The target is a PqqD family protein from an unclassified Sphingobacterium, possibly a single domain of it: MKIRSELTLRKIGDDYLIVEPDQGMVDFSRVFSLNHTAAYLFTQLQGKEFEMESAQMLLKERYGITEDVADRDSKTIIGLFRKENLLYP

Our starting design is a 94-residue minibinder: SLTAEEKEAARKGIQKFEDENGEKKSKAGMEFFIKVFERMVNHILNEKDKKKQREDAEFLLPVLKKNAKIFEKEPEIKKRHEDLVAKLEKLLAQ

The two are predicted to dock like this:
């Protein structure tokens, strides 16, 4: 899996937005609000070929949660990335 | 570690995002997004680094304008959105 390299994550205060750059004009209709956890995974995994286990380990190490919680939360977040076409096909 | 409040906020953000993509935006969904925008605008207005303040406002203003239709069916939320746009426009006119 790989997160699309053209996507831009912008942090303003404690809030995170992902914006897809347009093809000559800015199309801000493709804006996604991310929580802190989803934003962390996005920043660590963008630019890398990764497997689900990489996302699980990132959450486990960052937040000190159990393997079961890390597995559930990483699958939820990566599933959202896929659903919203933030990953390459 | 994540608090229970932080975990619940993550789950709520996921649900509202899905509602936006497939159905009419609910009032709860509109409230979620207007609160995100309000926090961001308030952060920008309080930013002491004037270069960073202007850069963030120049980024966020087009985002607000393009997403105005999200709030059209709720007059009170629509007014809050219009007030945020006006605040950023005033800042950038300086």
């Amino acid at each position: 899996m790989k997160i699309r390299s053209e996507l831009t994550l912008r942090k303003i205060g404690d809030d995170y937005l992902i914006v897809e750059p347009d093809q000559g004009m800015v199309d801000f209709s493709r804006v996604f609000s991310l929580n802190h956890t989803a934003a962390y995974l996005f920043t660590q995994l963008q630019g890398k070929e990764f497997e689900m286990e990489s996302a699980q380990m990132l959450l486990k190490e960052r937040y000190g949660i159990t393997e079961d919680v890390a597995d559930r939360d990483s699958k939820t977040i990566i599933g959202l990335f896929r659903k919203e076409n933030l990953l390459y096909p | 570690s994540l608090t229970a409040e932080e975990k619940e906020a993550a789950r709520k953000g996921i649900q509202k995002f899905e509602d936006e993509n497939g159905e009419k935006k609910s009032k709860a969904g509109m409230e979620f997004f207007i609160k995100v925008f309000e926090r961001m605008v308030n952060h920008i207005l309080n930013e002491k680094d004037k270069k960073k303040q202007r850069e963030d406002a120049e980024f966020l203003l087009p985002v607000l304008k393009k997403n105005a239709k999200i709030f059209e069916k709720e007059p009170e939320i629509k007014k809050r959105h219009e007030d945020l746009v006006a605040k950023l426009e005033k800042l950038l006119a300086q």

The site has two parts. The target's strands present greasy Ile12, Leu17 and Val19, beside charged Arg10 and Asp15, to the binder's second and third helices. A short binder strand lies near the target's Val31 to Leu34 and its helical Leu80. Nothing here has been through an assay: every structure and every effect on binding is a model's prediction.

We begin with p.Val36Leu, which is predicted to strengthen binding and becomes the running best. Both side chains, in the binder's second helix, rest against target Asp15. The contacts don't explain the gain, though leucine generally suits a helix better than valine.

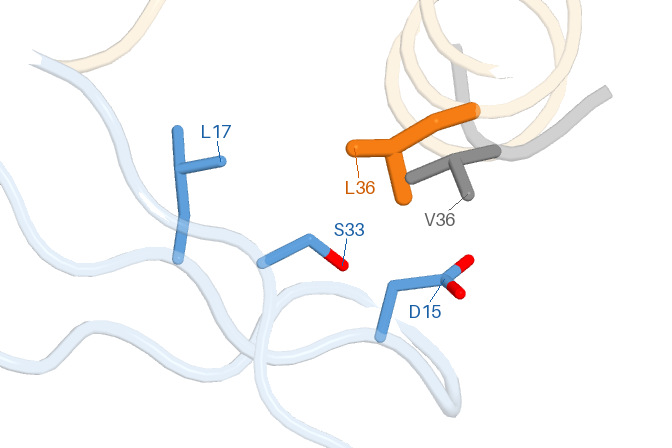
Here p.Val36Leu is shown near target Asp15, Leu17 and Ser33, with the old side chain gray, the new one orange and target residues blue. In every panel, a dashed line is a polar contact in that particular model; the discussion ignores those that don't recur across predictions.

The next candidate pairs p.Arg11Tyr with p.Phe59Asp. It ranks far worse and is dropped. In a binder loop, Tyr11 trades a like-charge encounter with target Arg72 for contact with Leu80. In the third helix, Phe59 lay against target Arg10 and Val19, whereas Asp59 only grazes Arg10. The pose shifts, and binder Asp56 loses its salt bridge to Arg10. Replacing a ring with a small acid plausibly hurts, but the mutations aren't separated.

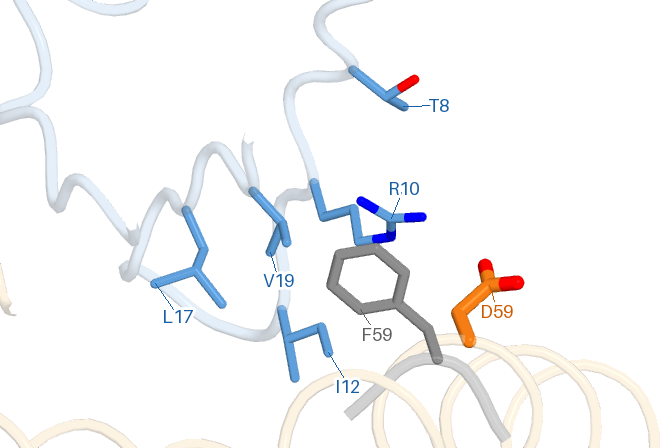
The p.Phe59Asp mutation is shown with target Arg10, Ile12, Leu17 and Val19.

Together, p.Leu2Tyr and p.Ile14Val give a predicted gain, and both are carried forward. Near the binder's N-terminus, Leu2 touched target Ile65; the larger tyrosine also reaches Tyr63 and Val69. On the binder strand, Val14 keeps target Phe32, Leu34 and Leu80 and adds Phe81, perhaps by seating more snugly. Either could be responsible.

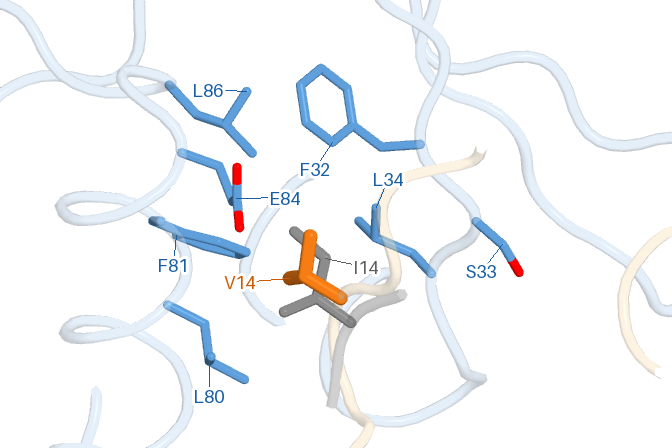
The p.Ile14Val mutation is shown among target Phe32, Leu34, Leu80 and Phe81.

With p.Leu60Phe, binding is predicted to weaken, so leucine stays. In the third helix, Leu60 hardly reached target Leu17, and the ring meets both Leu17 and Ile12. But binder Val63 loses target Val31, suggesting that the extra bulk disturbs neighboring packing.

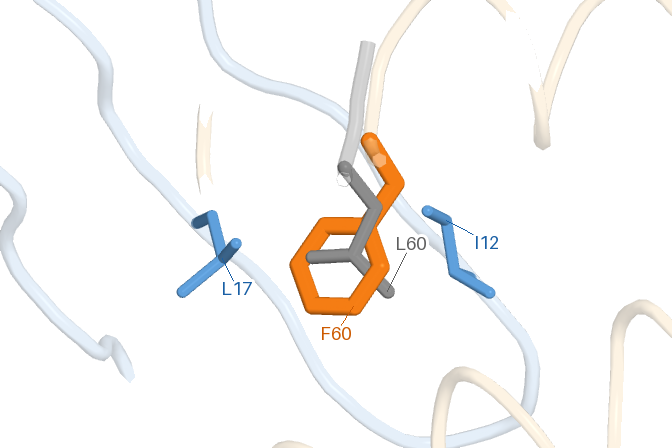
The p.Leu60Phe mutation is shown beside target Ile12 and Leu17.

Now take p.Phe17Leu, which is predicted to stabilize the complex and joins the running best. Just past the binder strand, either residue leans on target Val31 and shares a backbone hydrogen bond with it. The smaller side chain may fit more easily, but the contacts reveal no difference.

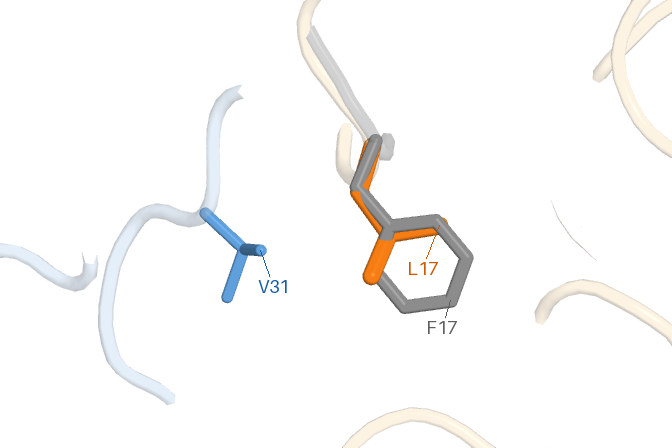
The p.Phe17Leu mutation is shown next to target Val31.

Combining p.Lys16Pro and p.Phe59Tyr ranks better, and we keep both. On the binder strand, proline still contacts target Phe32 and Glu84. It gives up lysine's salt bridge to Glu84, but removes a positive charge near target Arg30 and may stiffen the backbone. Tyr59 covers target Arg10, Ile12 and Val19, as phenylalanine did. This candidate can't apportion the credit.

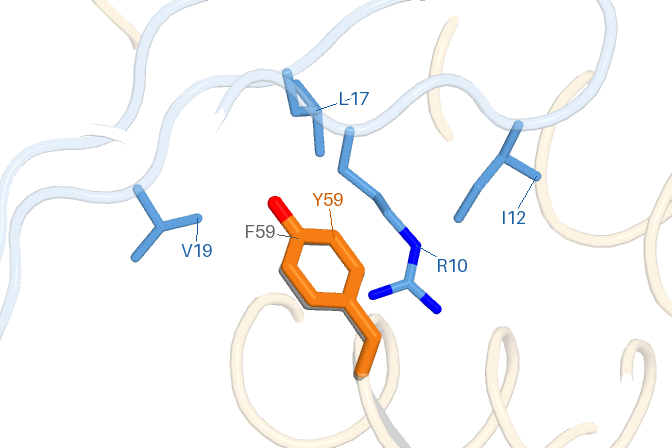
The p.Phe59Tyr mutation is shown with target Arg10, Ile12, Leu17 and Val19.

For p.Arg11His with p.Phe37Met we get a predicted loss, and neither is retained. Histidine, like arginine, only skims target Thr76 and Leu80. In the second helix, Met37 makes firmer contact with target Leu17, yet binder Phe32 and Phe33 both come away from target Ser33. Perhaps the ring at 37 was supporting those neighbors.

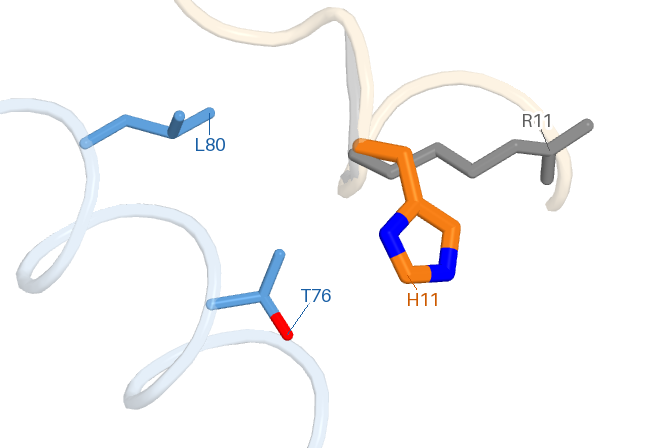
The p.Arg11His mutation is shown near target Thr76 and Leu80.

Then comes p.Ala9Leu, which ranks about the same, so alanine remains. This first-helix position hydrogen bonds to target Asn35 through its backbone, something either residue can do. The longer side chain finds no new partner.

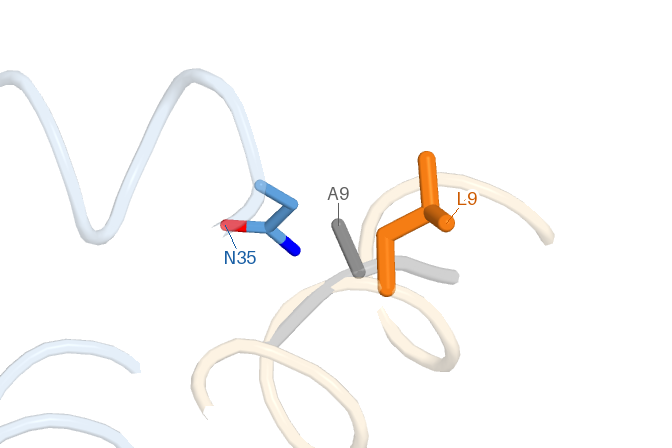
The p.Ala9Leu mutation is shown beside target Asn35.

The mutation p.Phe33Met is predicted to destabilize the complex and is set aside. Phenylalanine in the second helix sat against target Ser33. Methionine holds no steady contact, and neighboring binder Phe32 loses Ser33 too. A flexible chain seems a poor substitute for the flat ring.

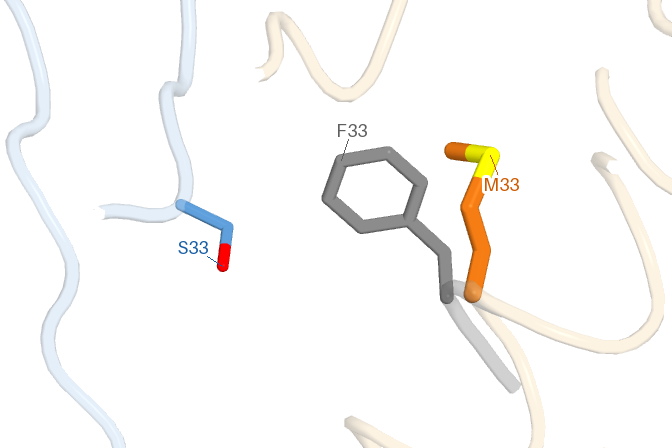
The p.Phe33Met mutation is shown with target Ser33.

Reversing a charge with p.Glu6Lys leaves predicted binding essentially unchanged, and the running best stands. From the first helix, glutamate just brushed target Thr37 and Tyr63, and lysine has no lasting contact. The position is probably too peripheral to matter much.

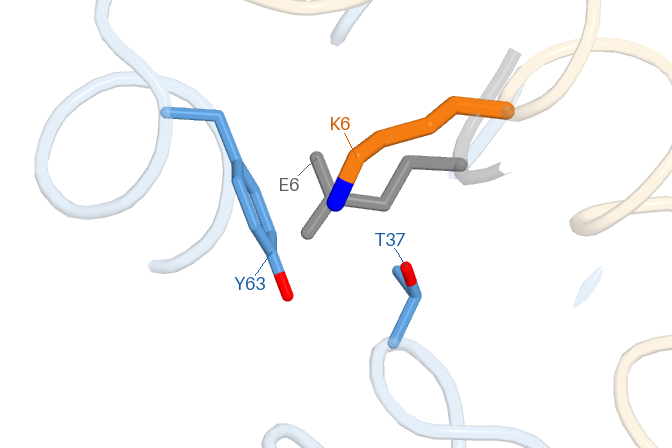
The p.Glu6Lys mutation is shown near target Thr37 and Tyr63.

Two second-helix mutations, p.Met40Leu and p.His43Glu, bring a large predicted loss and are discarded. Met40 spanned target Ile12, Asp15 and Leu17; the shorter leucine misses Leu17. Glu43 keeps histidine's contacts with target Ile12 and Gly13, but puts an acid against a nonpolar surface, on the side that carries target Asp15. Binder Tyr59 also loses Ile12. Shorter reach, the new charge or both may be at fault.

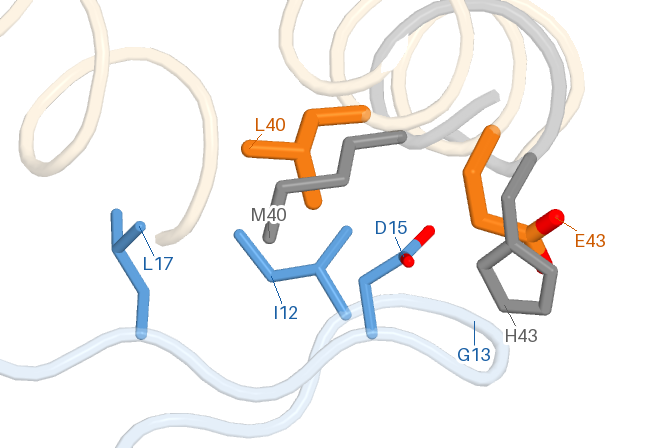
The p.Met40Leu and p.His43Glu mutations are shown with target Ile12, Gly13, Asp15 and Leu17.

Revisiting p.Phe33Met, now with p.Tyr59Phe, gives a candidate that ranks far worse and goes no further. Met33 again loses target Ser33, while Phe59 keeps tyrosine's partners, target Arg10, Ile12 and Val19. Since p.Phe33Met alone cost less, the tyrosine hydroxyl appears to help, although no specific contact shows how.

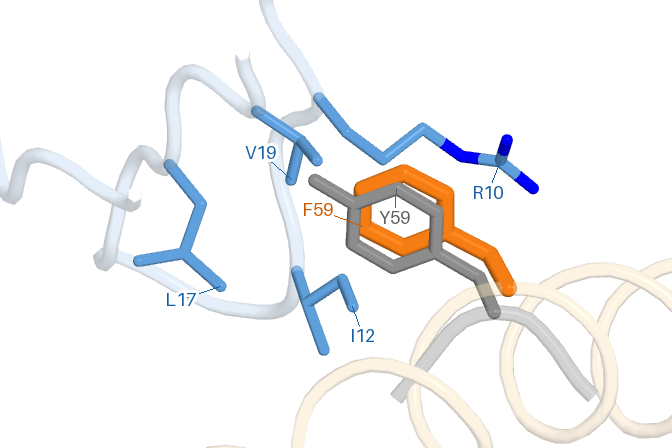
The p.Tyr59Phe mutation is shown with target Arg10, Ile12, Leu17 and Val19.

The pair p.Pro16His and p.Leu17Tyr is predicted to weaken binding, so proline and leucine stay. His16 keeps proline's contacts and adds a hydrogen bond to target Glu84. Tyr17, however, loses the backbone hydrogen bond to target Val31 and scarcely reaches it, and binder Val63 loses Val31 as well. The new side-chain bond apparently cannot make up for the disrupted backbone pairing.

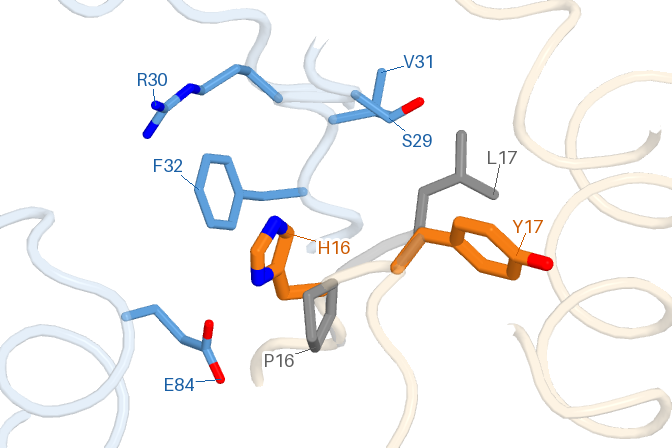
The p.Pro16His and p.Leu17Tyr mutations are shown near target Arg30, Val31, Phe32 and Glu84.

With p.Tyr59Arg we see a large predicted loss, and tyrosine is retained. The ring covered target Arg10, Ile12 and Val19. The variant can't be placed on the target with confidence, so its contacts are unknown. A positive charge beside Arg10, over a greasy patch, is a likely cause.

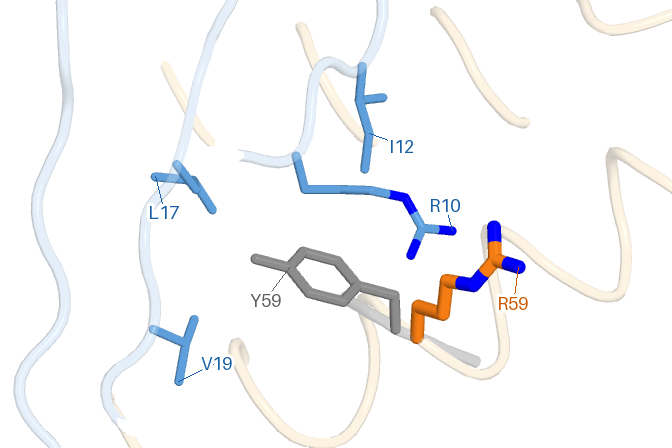
The p.Tyr59Arg variant is laid onto the earlier design's pose, with target Arg10, Ile12, Leu17 and Val19.

Introducing p.Pro16Ala with p.Phe33Leu is predicted to destabilize the complex severely, and both are left behind. Alanine keeps target Phe32 but loses proline's contact with Glu84. Leu33, like methionine before it, fails to hold target Ser33, and binder Phe32 lets go too. Lost packing at either position could contribute.

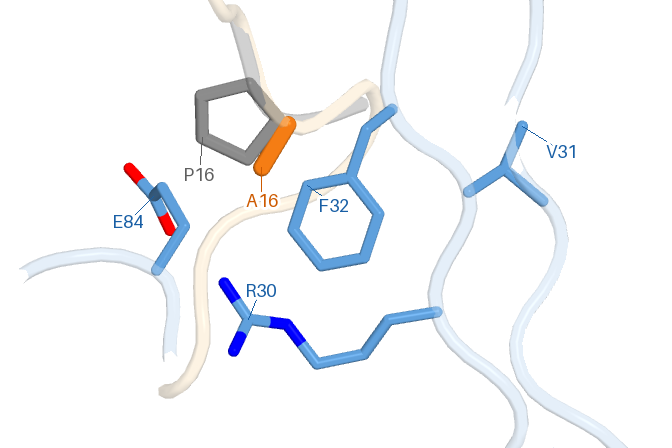
The p.Pro16Ala mutation is shown with target Arg30, Val31, Phe32 and Glu84.

The candidate p.Arg11Ile ranks roughly level with the running best and isn't adopted. Both side chains merely graze target Thr76 and Leu80, so the added hydrophobicity probably has little to work with.

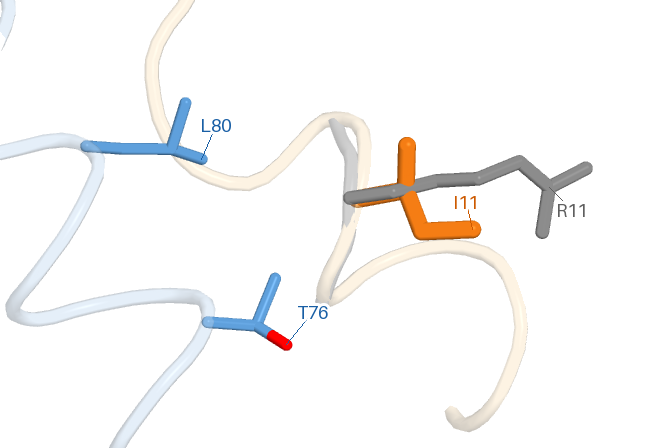
The p.Arg11Ile mutation is shown near target Thr76 and Leu80.

The best design overall carries p.Leu2Tyr, p.Ile14Val, p.Lys16Pro, p.Phe17Leu, p.Val36Leu and p.Phe59Tyr. It ranks far better than the start and has a confidently predicted interface: SYTAEEKEAARKGVQPLEDENGEKKSKAGMEFFIKLFERMVNHILNEKDKKKQREDAEYLLPVLKKNAKIFEKEPEIKKRHEDLVAKLEKLLAQ

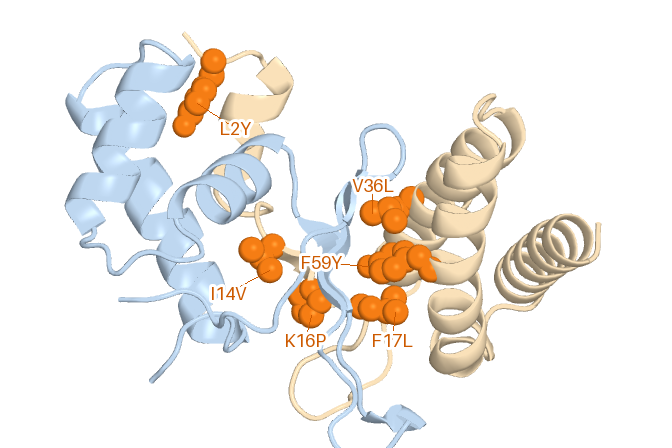
The whole final complex is shown with the target pale blue, the binder pale orange and side chains that differ from the start as orange spheres.

So what does this target want? The predictions favor a binder that pairs its backbone with the target's, through binder Gly13, Gln15 and Leu17 to target Asn35, Ser33 and Val31. Along that stretch they favor compact nonpolar side chains: Val14 among target Phe32, Leu34, Leu80 and Phe81, then Pro16 and Leu17. Binder Tyr2 extends the interface to target Tyr63, Ile65 and Val69. The support for positions 2, 14 and 16 comes only from paired mutations.

On the helices, the predictions favor an aromatic at binder position 59, preferably tyrosine, over target Arg10, Ile12 and Val19, along with phenylalanine at 33 and leucine at 36. Binder Met40, His43 and Ile44 surround target Ile12, flanked by salt bridges from binder Arg39 to target Asp15 and from binder Asp56 to target Arg10.

They argue against a charge at binder position 59, losing the ring at 33, aromatic bulk at 17 or 60, and the combination of Leu40 and Glu43. The single mutations at 6, 9 and 11 make little difference. Here, an added contact seems worth having only if the existing packing and backbone pairing survive it.